# Fitting a minibinder to a clan AA aspartic protease

The chemical problem at this site is to cover a patch of aliphatic and aromatic side chains, mostly on β-strands, while accommodating the lysines and other polar groups around it. The target is a clan AA aspartic protease from Saganbacteria, possibly just one domain of it, and the binder has 71 residues.

Target: MDGIVNSNFEPLIKIGLLVENKRKDFEAVIDTGFNGFISIPQKIIELTSWQFIGYEAYELASGEIIKDKVYLGDILFCKKKKYTYILSNKTNDILVGTKLFINKVLTINFKSKKVGISDA

Starting binder: MVEKIYKINVKNLKEPISIPLSKDKPNALRVSIEDGKGKLEVYDEDATDPRIIMALVENLGDDFEGIKIEQ

Backbone model:
């Protein structure tokens, strides 16, 4: 079992991050409507040694254009170190997008409240 | 014409590959090994570093291990 569905029907997984040179597990929400890799609060990123690589602009559903900092760094995803593209956010939530599941099968069972991730 | 060249860390690259940045630019990026080291050539004059790196992560997956960005 790679993750769970919570009482609000949100699919959750744990992501390992190296924060202040110490591995910590963080809860992340799987968001299939997010077409990126991972979005991490700036407050958390500031405690890492991740490489700043610039800004990315994107359009919200409202039509508003926003710019967020982007980084390159390692995360622990599915028990493996993954060097990935990281979008910062101004919220308190970590979101995992569809691109972290490239070449994988994501299974979300809302009855058993289990999340599974396997190789495709 | 090559617009930019980067030094990159990549594993398991047996042959040079081309990576698209868009449907209209299927050969915008070329990844190869030169003198035992990873090399990225960029053929898209409008490509930004975040856009290039996103494509590297997307297309190389676990084989992409780093990129040297100089100021």
């Amino acid at each position: 079992m790679d993750g769970i569905v919570n009482s609000n029907f949100e699919p959750l997984i744990k992501i390992g991050l190296l924060v202040e040179n110490k591995r910590k597990d963080f809860e992340a929400v799987i968001d299939t409507g997010f077409n990126g890799f991972i979005s991490i609060p700036q407050k958390i990123i500031e405690l890492t040694s991740w490489q700043f690589i610039g800004y990315e602009a994107y359009e919200l559903a409202s039509g508003e254009i926003i710019k967020d900092k982007v980084y390159l760094g390692d995360i622990l995803f599915c028990k493996k170190k993954k060097y990935t593209y990281i979008l910062s956010n101004k919220t308190n939530d970590i979101l995992v997008g569809t691109k972290l599941f490239i070449n994988k099968v994501l299974t979300i069972n809302f009855k058993s409240k289990k999340v599974g991730i396997s190789d495709a | 014409m090559v617009e930019k060249i980067y030094k990159i860390n990549v594993k398991n690259l047996k042959e040079p590959i081309s990576i698209p940045l868009s449907k209209d630019k299927p050969n915008a990026l070329r990844v190869s090994i030169e003198d035992g080291k990873g090399k990225l050539e960029v053929y898209d004059e409008d490509a930004t570093d975040p856009r290039i790196i996103m494509a590297l992560v997307e297309n190389l997956g676990d084989d992409f291990e780093g990129i040297k960005i100089e100021q």

All structures and binding effects here are computed rather than measured, and they could be mistaken. Each variant is built on the running best and compared with it. Mutations always refer to the binder.

## The helix and the neighbouring loop and strand

The Asp49Asn plus Pro50Ala variant is predicted to bind far more weakly than the starting design. Pro50, in the binder's helix, rests against target Gly54 and Val70, whereas alanine only skims Val70 and its neighbours. Position 49 grazes target Ile53 either way. The lost ring or the lost charge could be responsible.

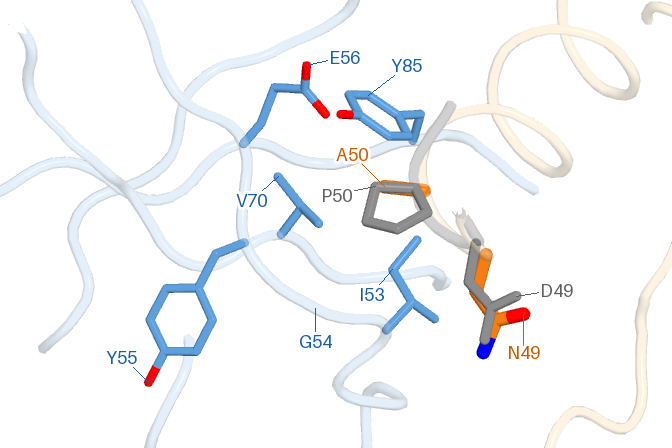
Pro50Ala and Asp49Asn near target Ile53, Gly54 and Val70, with old side chains gray, new ones orange and target residues blue. The close-ups each come from a single predicted structure, whose polar contacts are dashed; a bond that most other predictions lack is treated as absent in the text.

With Glu65Phe and Ile67Val, affinity will probably fall steeply. In the binder's strand, Glu65 brushes target Tyr83 and the Ile67 backbone hydrogen-bonds to target Gln51. The variant has no reliable modelled placement, so the cause stays open.

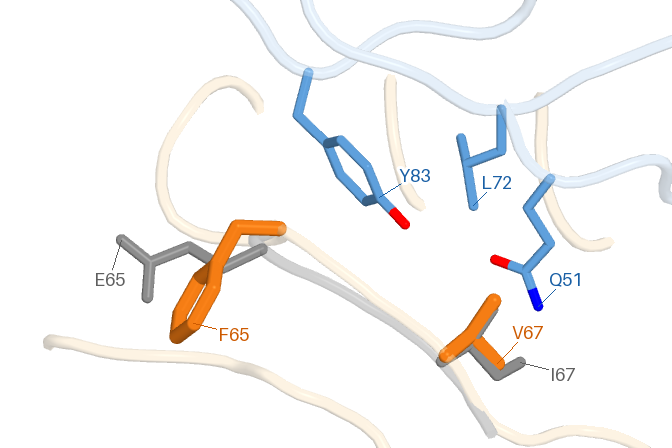
Ile67Val and Glu65Phe laid onto the earlier design's pose, near target Gln51, Leu72 and Tyr83.

If Phe64Met is applied, predicted binding drops sharply. Phe64 sits in a loop and lies against target Leu72 and Tyr83, while the methionine variant cannot be placed with confidence. Since this is the only mutation, I infer that a flexible hydrophobic chain is a poor substitute for the flat, rigid ring.

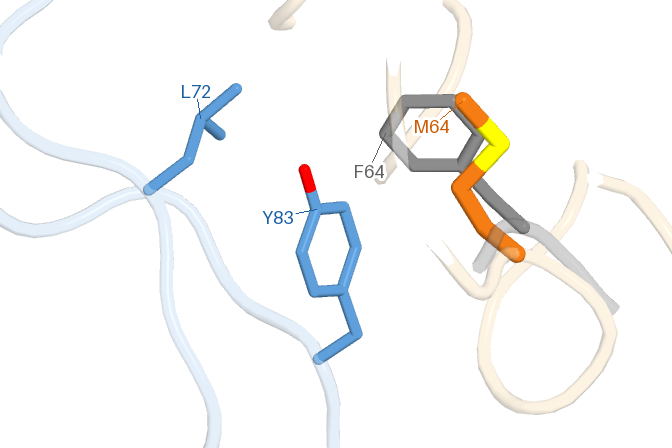
Phe64Met beside target Leu72 and Tyr83.

The Glu58Ser variant is a weaker predicted binder than the running best. From the helix, Glu58 lies along target Lys99 and forms a salt bridge with it. Serine makes only glancing contact with Lys99, Phe37 and Ile102, probably being too short, and it has no charge to offer.

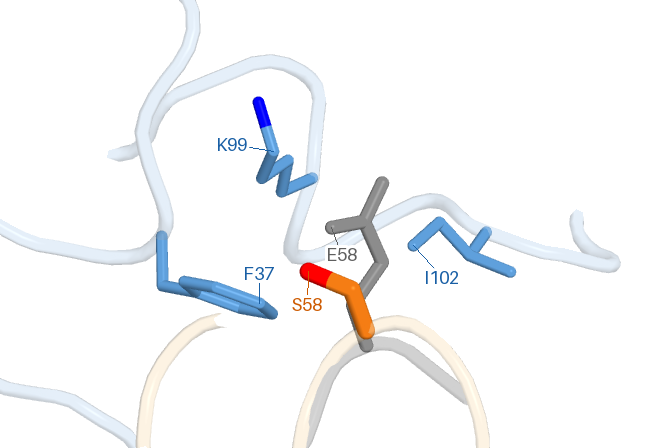
Glu58Ser near target Phe37, Lys99 and Ile102.

With Glu65Trp, affinity will probably stay put. Tryptophan brushes target Tyr83 just as glutamate does, so the large ring finds little new surface to bury.

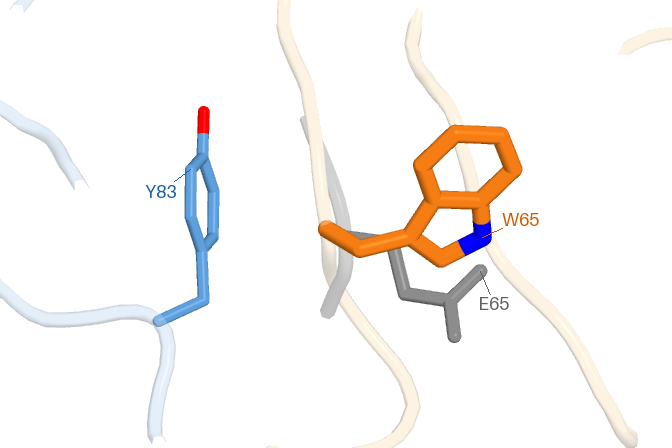
Glu65Trp beside target Tyr83.

If Pro50Ser and Met54Gln go in together, modelled binding stays about flat. Ser50 trades proline's packing for hydrogen bonds to target Glu56 and Tyr85. Gln54 keeps methionine's contact with Tyr85, hydrogen-bonds to it and reaches target Phe37. Elsewhere, binder Glu58 gains target Ile102 while binder Phe64 loses target Leu72. The gains may simply offset the losses and the cost of stripping water from polar groups.

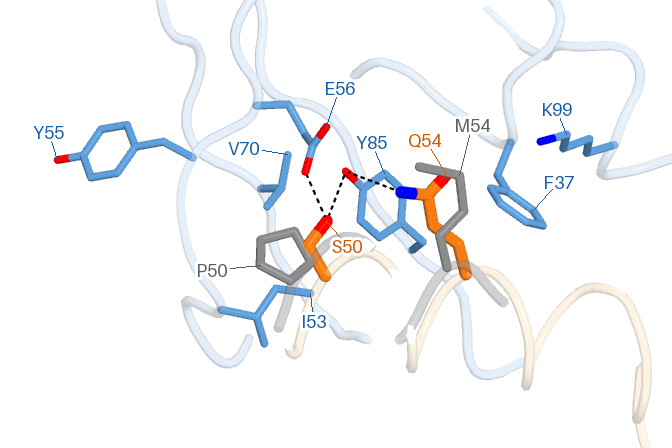
Pro50Ser and Met54Gln near target Phe37, Glu56, Val70 and Tyr85.

The Glu65Arg variant is predicted to be a stronger binder than the running best. Arginine still only grazes target Tyr83, so direct contacts do not explain the gain. A more favourable charge near target Asp74 is one possibility. Arg65 is carried forward.

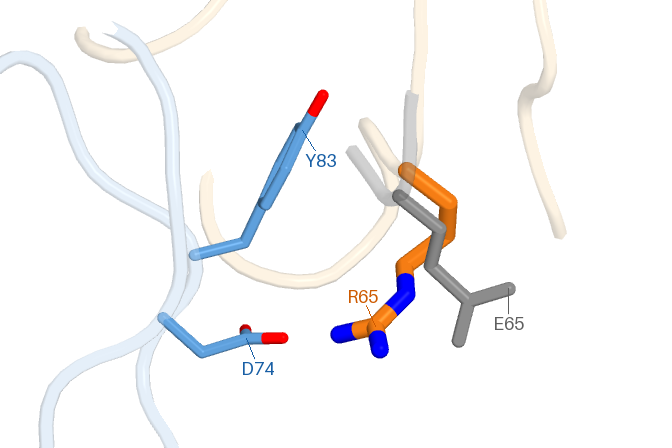
Glu65Arg near target Asp74 and Tyr83.

## The helix face over the target's strands

With Ile53Val, affinity will probably increase. Binder position 53 nestles against the target's own Ile53 and Leu72 both before and after. Binder Ile69 now reaches target Ile53, while binder Pro50 leaves target Val70 and Tyr85. Removing one carbon may let the binder settle differently while keeping this spot hydrophobic. Val53 joins Arg65 in the running best.

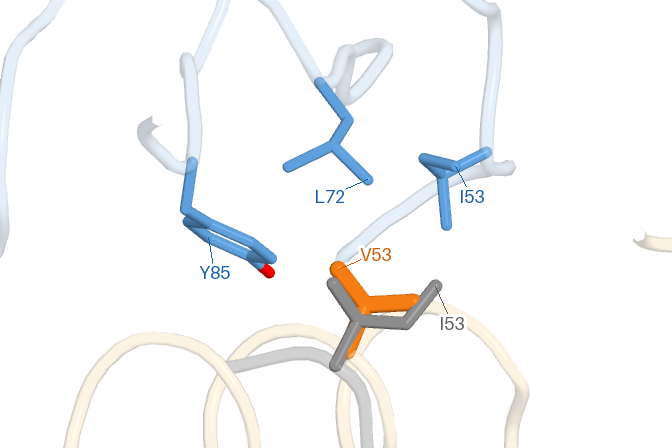
Ile53Val near target Ile53, Leu72 and Tyr85.

If Met54Phe is combined with the reversion Arg65Glu, computed binding goes down a long way. Met54 lies against target Tyr85 and Arg65 skims target Tyr83, but the variant has no dependable pose. Giving up the favourable arginine may contribute, though its share cannot be separated from that of the new ring.

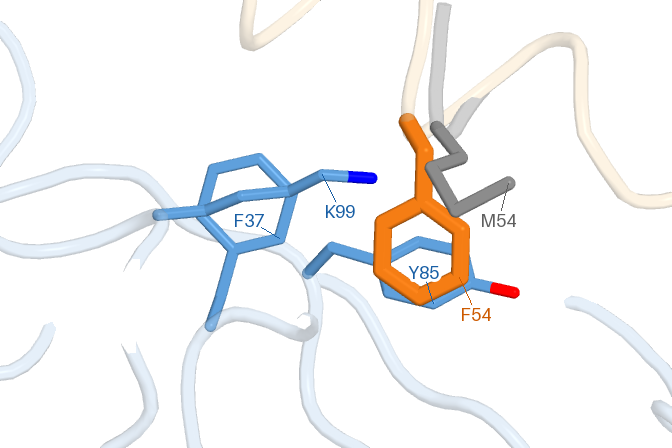
Met54Phe laid onto the earlier design's pose, near target Phe37, Tyr85 and Lys99.

The Met54Phe plus Gly66His variant is also predicted to bind far more weakly. Again there is no trustworthy placement to compare with methionine's contact on target Tyr85. Gly66, in the strand, only brushes target Tyr83. Glycine allows backbone angles that histidine finds costly, so either mutation could be the trouble.

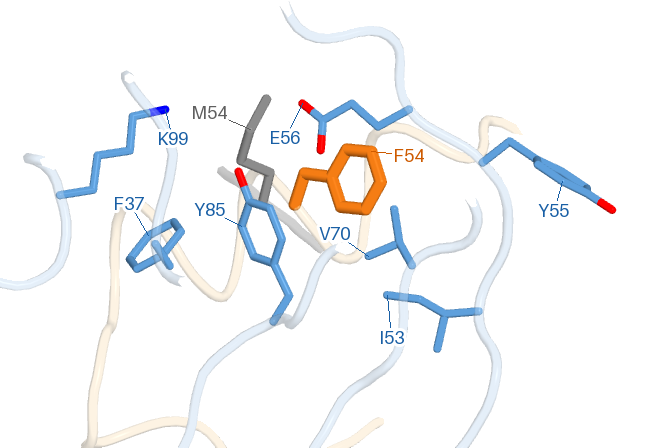
Met54Phe near target Phe37, Tyr85 and Lys99.

With Pro50Ala and Met54Phe, affinity will probably rise. Pro50 has been resting on target Ile53 and Gly54, and Ala50 instead meets Val70. Phe54 keeps target Tyr85 and spreads across Gly36, Phe37 and Lys99, although binder Ile69 loses target Ile53.

Each mutation has appeared in much weaker predicted binders with other partners. Perhaps alanine lets the helix sit where the ring fits, but neither is tested alone, so the credit belongs to the pair. Both are carried forward.

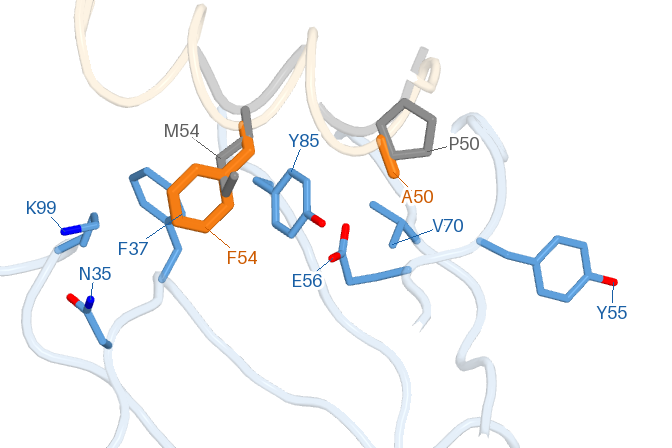
Pro50Ala and Met54Phe near target Phe37, Val70, Tyr85 and Lys99.

If Ala50Ser and Glu58Pro are applied, predicted binding falls heavily. These replace the residue against target Val70 and the salt bridge to target Lys99, and no convincing pose emerges. I suspect the proline, which removes the charge and a backbone NH that helices normally use. Serine was tolerated at 50 earlier, though with different neighbours.

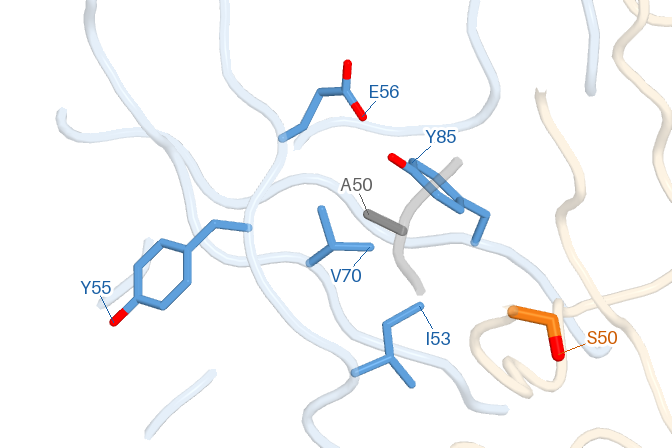
Ala50Ser laid onto the earlier design's pose, near target Glu56, Val70 and Tyr85.

## The flanking charges and the strand edge

The Glu58Asp variant is about level with the running best in predicted binding. Aspartate keeps both the packing and the salt bridge with target Lys99 and adds target Phe37, while binder Phe54 loses target Gly36. Set beside the serine result, this suggests that the charge matters more than the exact length. Glu58 stays.

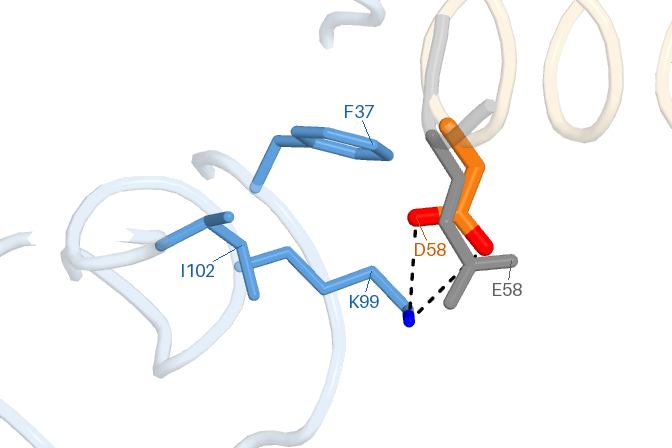
Glu58Asp near target Phe37, Lys99 and Ile102.

With Arg65Val and Ile67Val, affinity will probably decrease greatly. Position 65 still grazes target Tyr83, but Val67 loses the backbone hydrogen bond to target Gln51 and merely skims Leu72 and Tyr83. That bond passes to binder Ile69, hinting that the strand has slipped. Binder Val57 also gains target Thr84, and Phe54 loses target Gly36. Both variants containing Val67 fare poorly, but both also alter position 65.

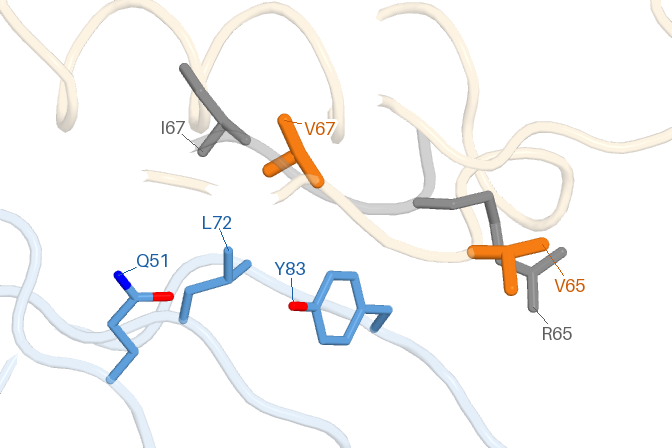
Ile67Val and Arg65Val near target Gln51, Leu72 and Tyr83.

## The start of the helix

If Asp49Val and Arg51His are introduced, modelled binding goes down. Position 49 keeps its faint contact with target Ile53, while His51 lacks even arginine's light touch on target Glu56. Binder Val57 gains target Thr84, but Ala50 loses target Val70, Phe54 loses target Gly36, and Ile67 loses its bond to target Gln51. These peripheral residues may help position the helix, and aspartate often stabilises a helix's first turn.

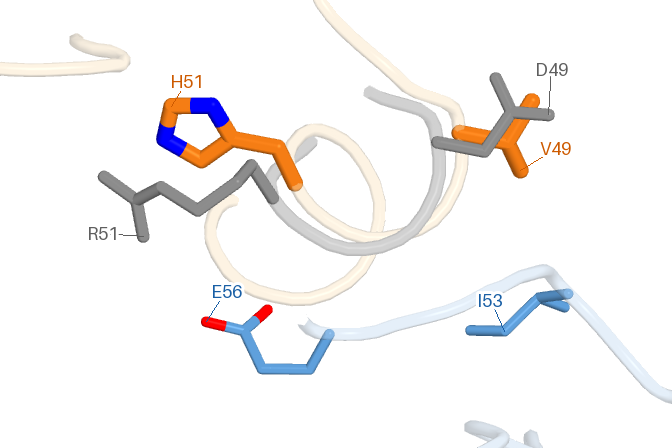
Asp49Val and Arg51His near target Ile53 and Glu56.

The Ala50His plus Phe54Thr variant is a much weaker predicted binder than the running best. His50 lies against target Glu56 and Tyr85 instead of Val70. Thr54 keeps target Phe37 and Tyr85 but gives up Gly36 and Lys99. A new salt bridge from binder Arg65 to target Asp74 does not make up the difference. Moving bulk from 54 to 50 plausibly spoils the fit.

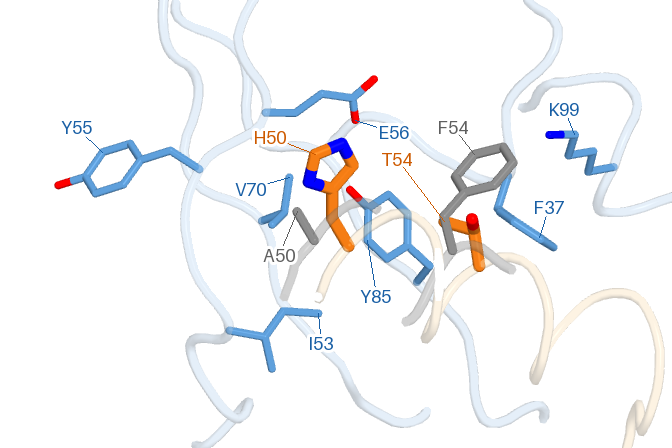
Phe54Thr and Ala50His near target Phe37, Glu56, Val70, Tyr85 and Lys99.

With Ala50Lys alone, affinity will probably drop sharply. Alanine's methyl group sits against target Val70, whereas the lysine variant has no credible placement. A long, charged side chain likely fits poorly here, even with target Glu56 nearby.

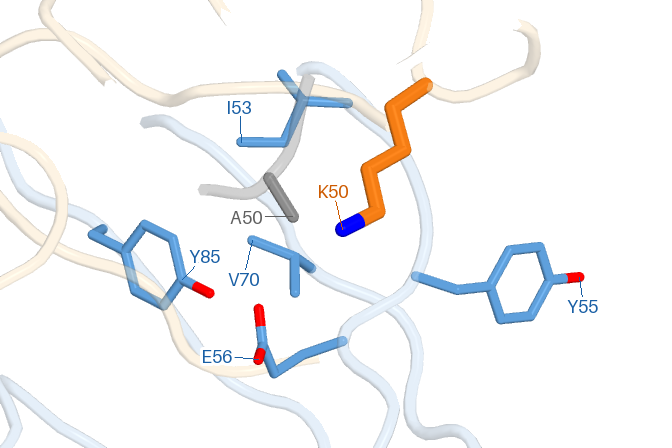
Ala50Lys laid onto the earlier design's pose, near target Glu56, Val70 and Tyr85.

## What this target wants from a binder

The best design overall carries Pro50Ala, Ile53Val, Met54Phe and Glu65Arg. It is predicted to bind far better than the start, with a confidently modelled interface.

Final binder: MVEKIYKINVKNLKEPISIPLSKDKPNALRVSIEDGKGKLEVYDEDATDARIVFALVENLGDDFRGIKIEQ

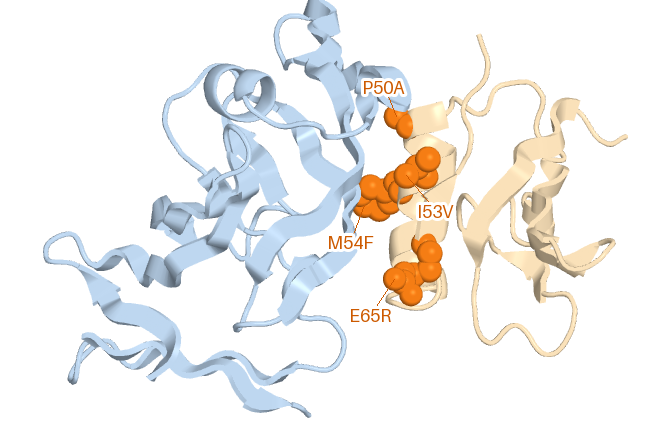
The whole final complex, with the target pale blue, the binder pale orange and side chains that differ from the start as orange spheres.

The predictions favor a hydrophobic helix face with carefully matched sizes. Binder position 50 is best kept small against target Val70, and valine suits 53 against target Ile53 and Leu72. Phenylalanine at 54, paired with Ala50, covers target Gly36, Phe37, Tyr85 and Lys99. Binder Val57, never varied, adds contact with target Phe37 and Tyr85.

Around that face, they favor an acid at binder 58 for target Lys99, an aromatic ring at 64 for target Leu72 and Tyr83, and arginine at 65. Binder Ile67 keeps its backbone bond to target Gln51, and the untested Asp62 forms a salt bridge with target Lys82.

The clearest mutations to avoid, on these predictions, are lysine at 50, serine at 58 and methionine at 64. Proline at 58, valine at 67, histidine at 50 or 66, threonine at 54 and changes at 49 or 51 are suspect too, though they appear only in combinations.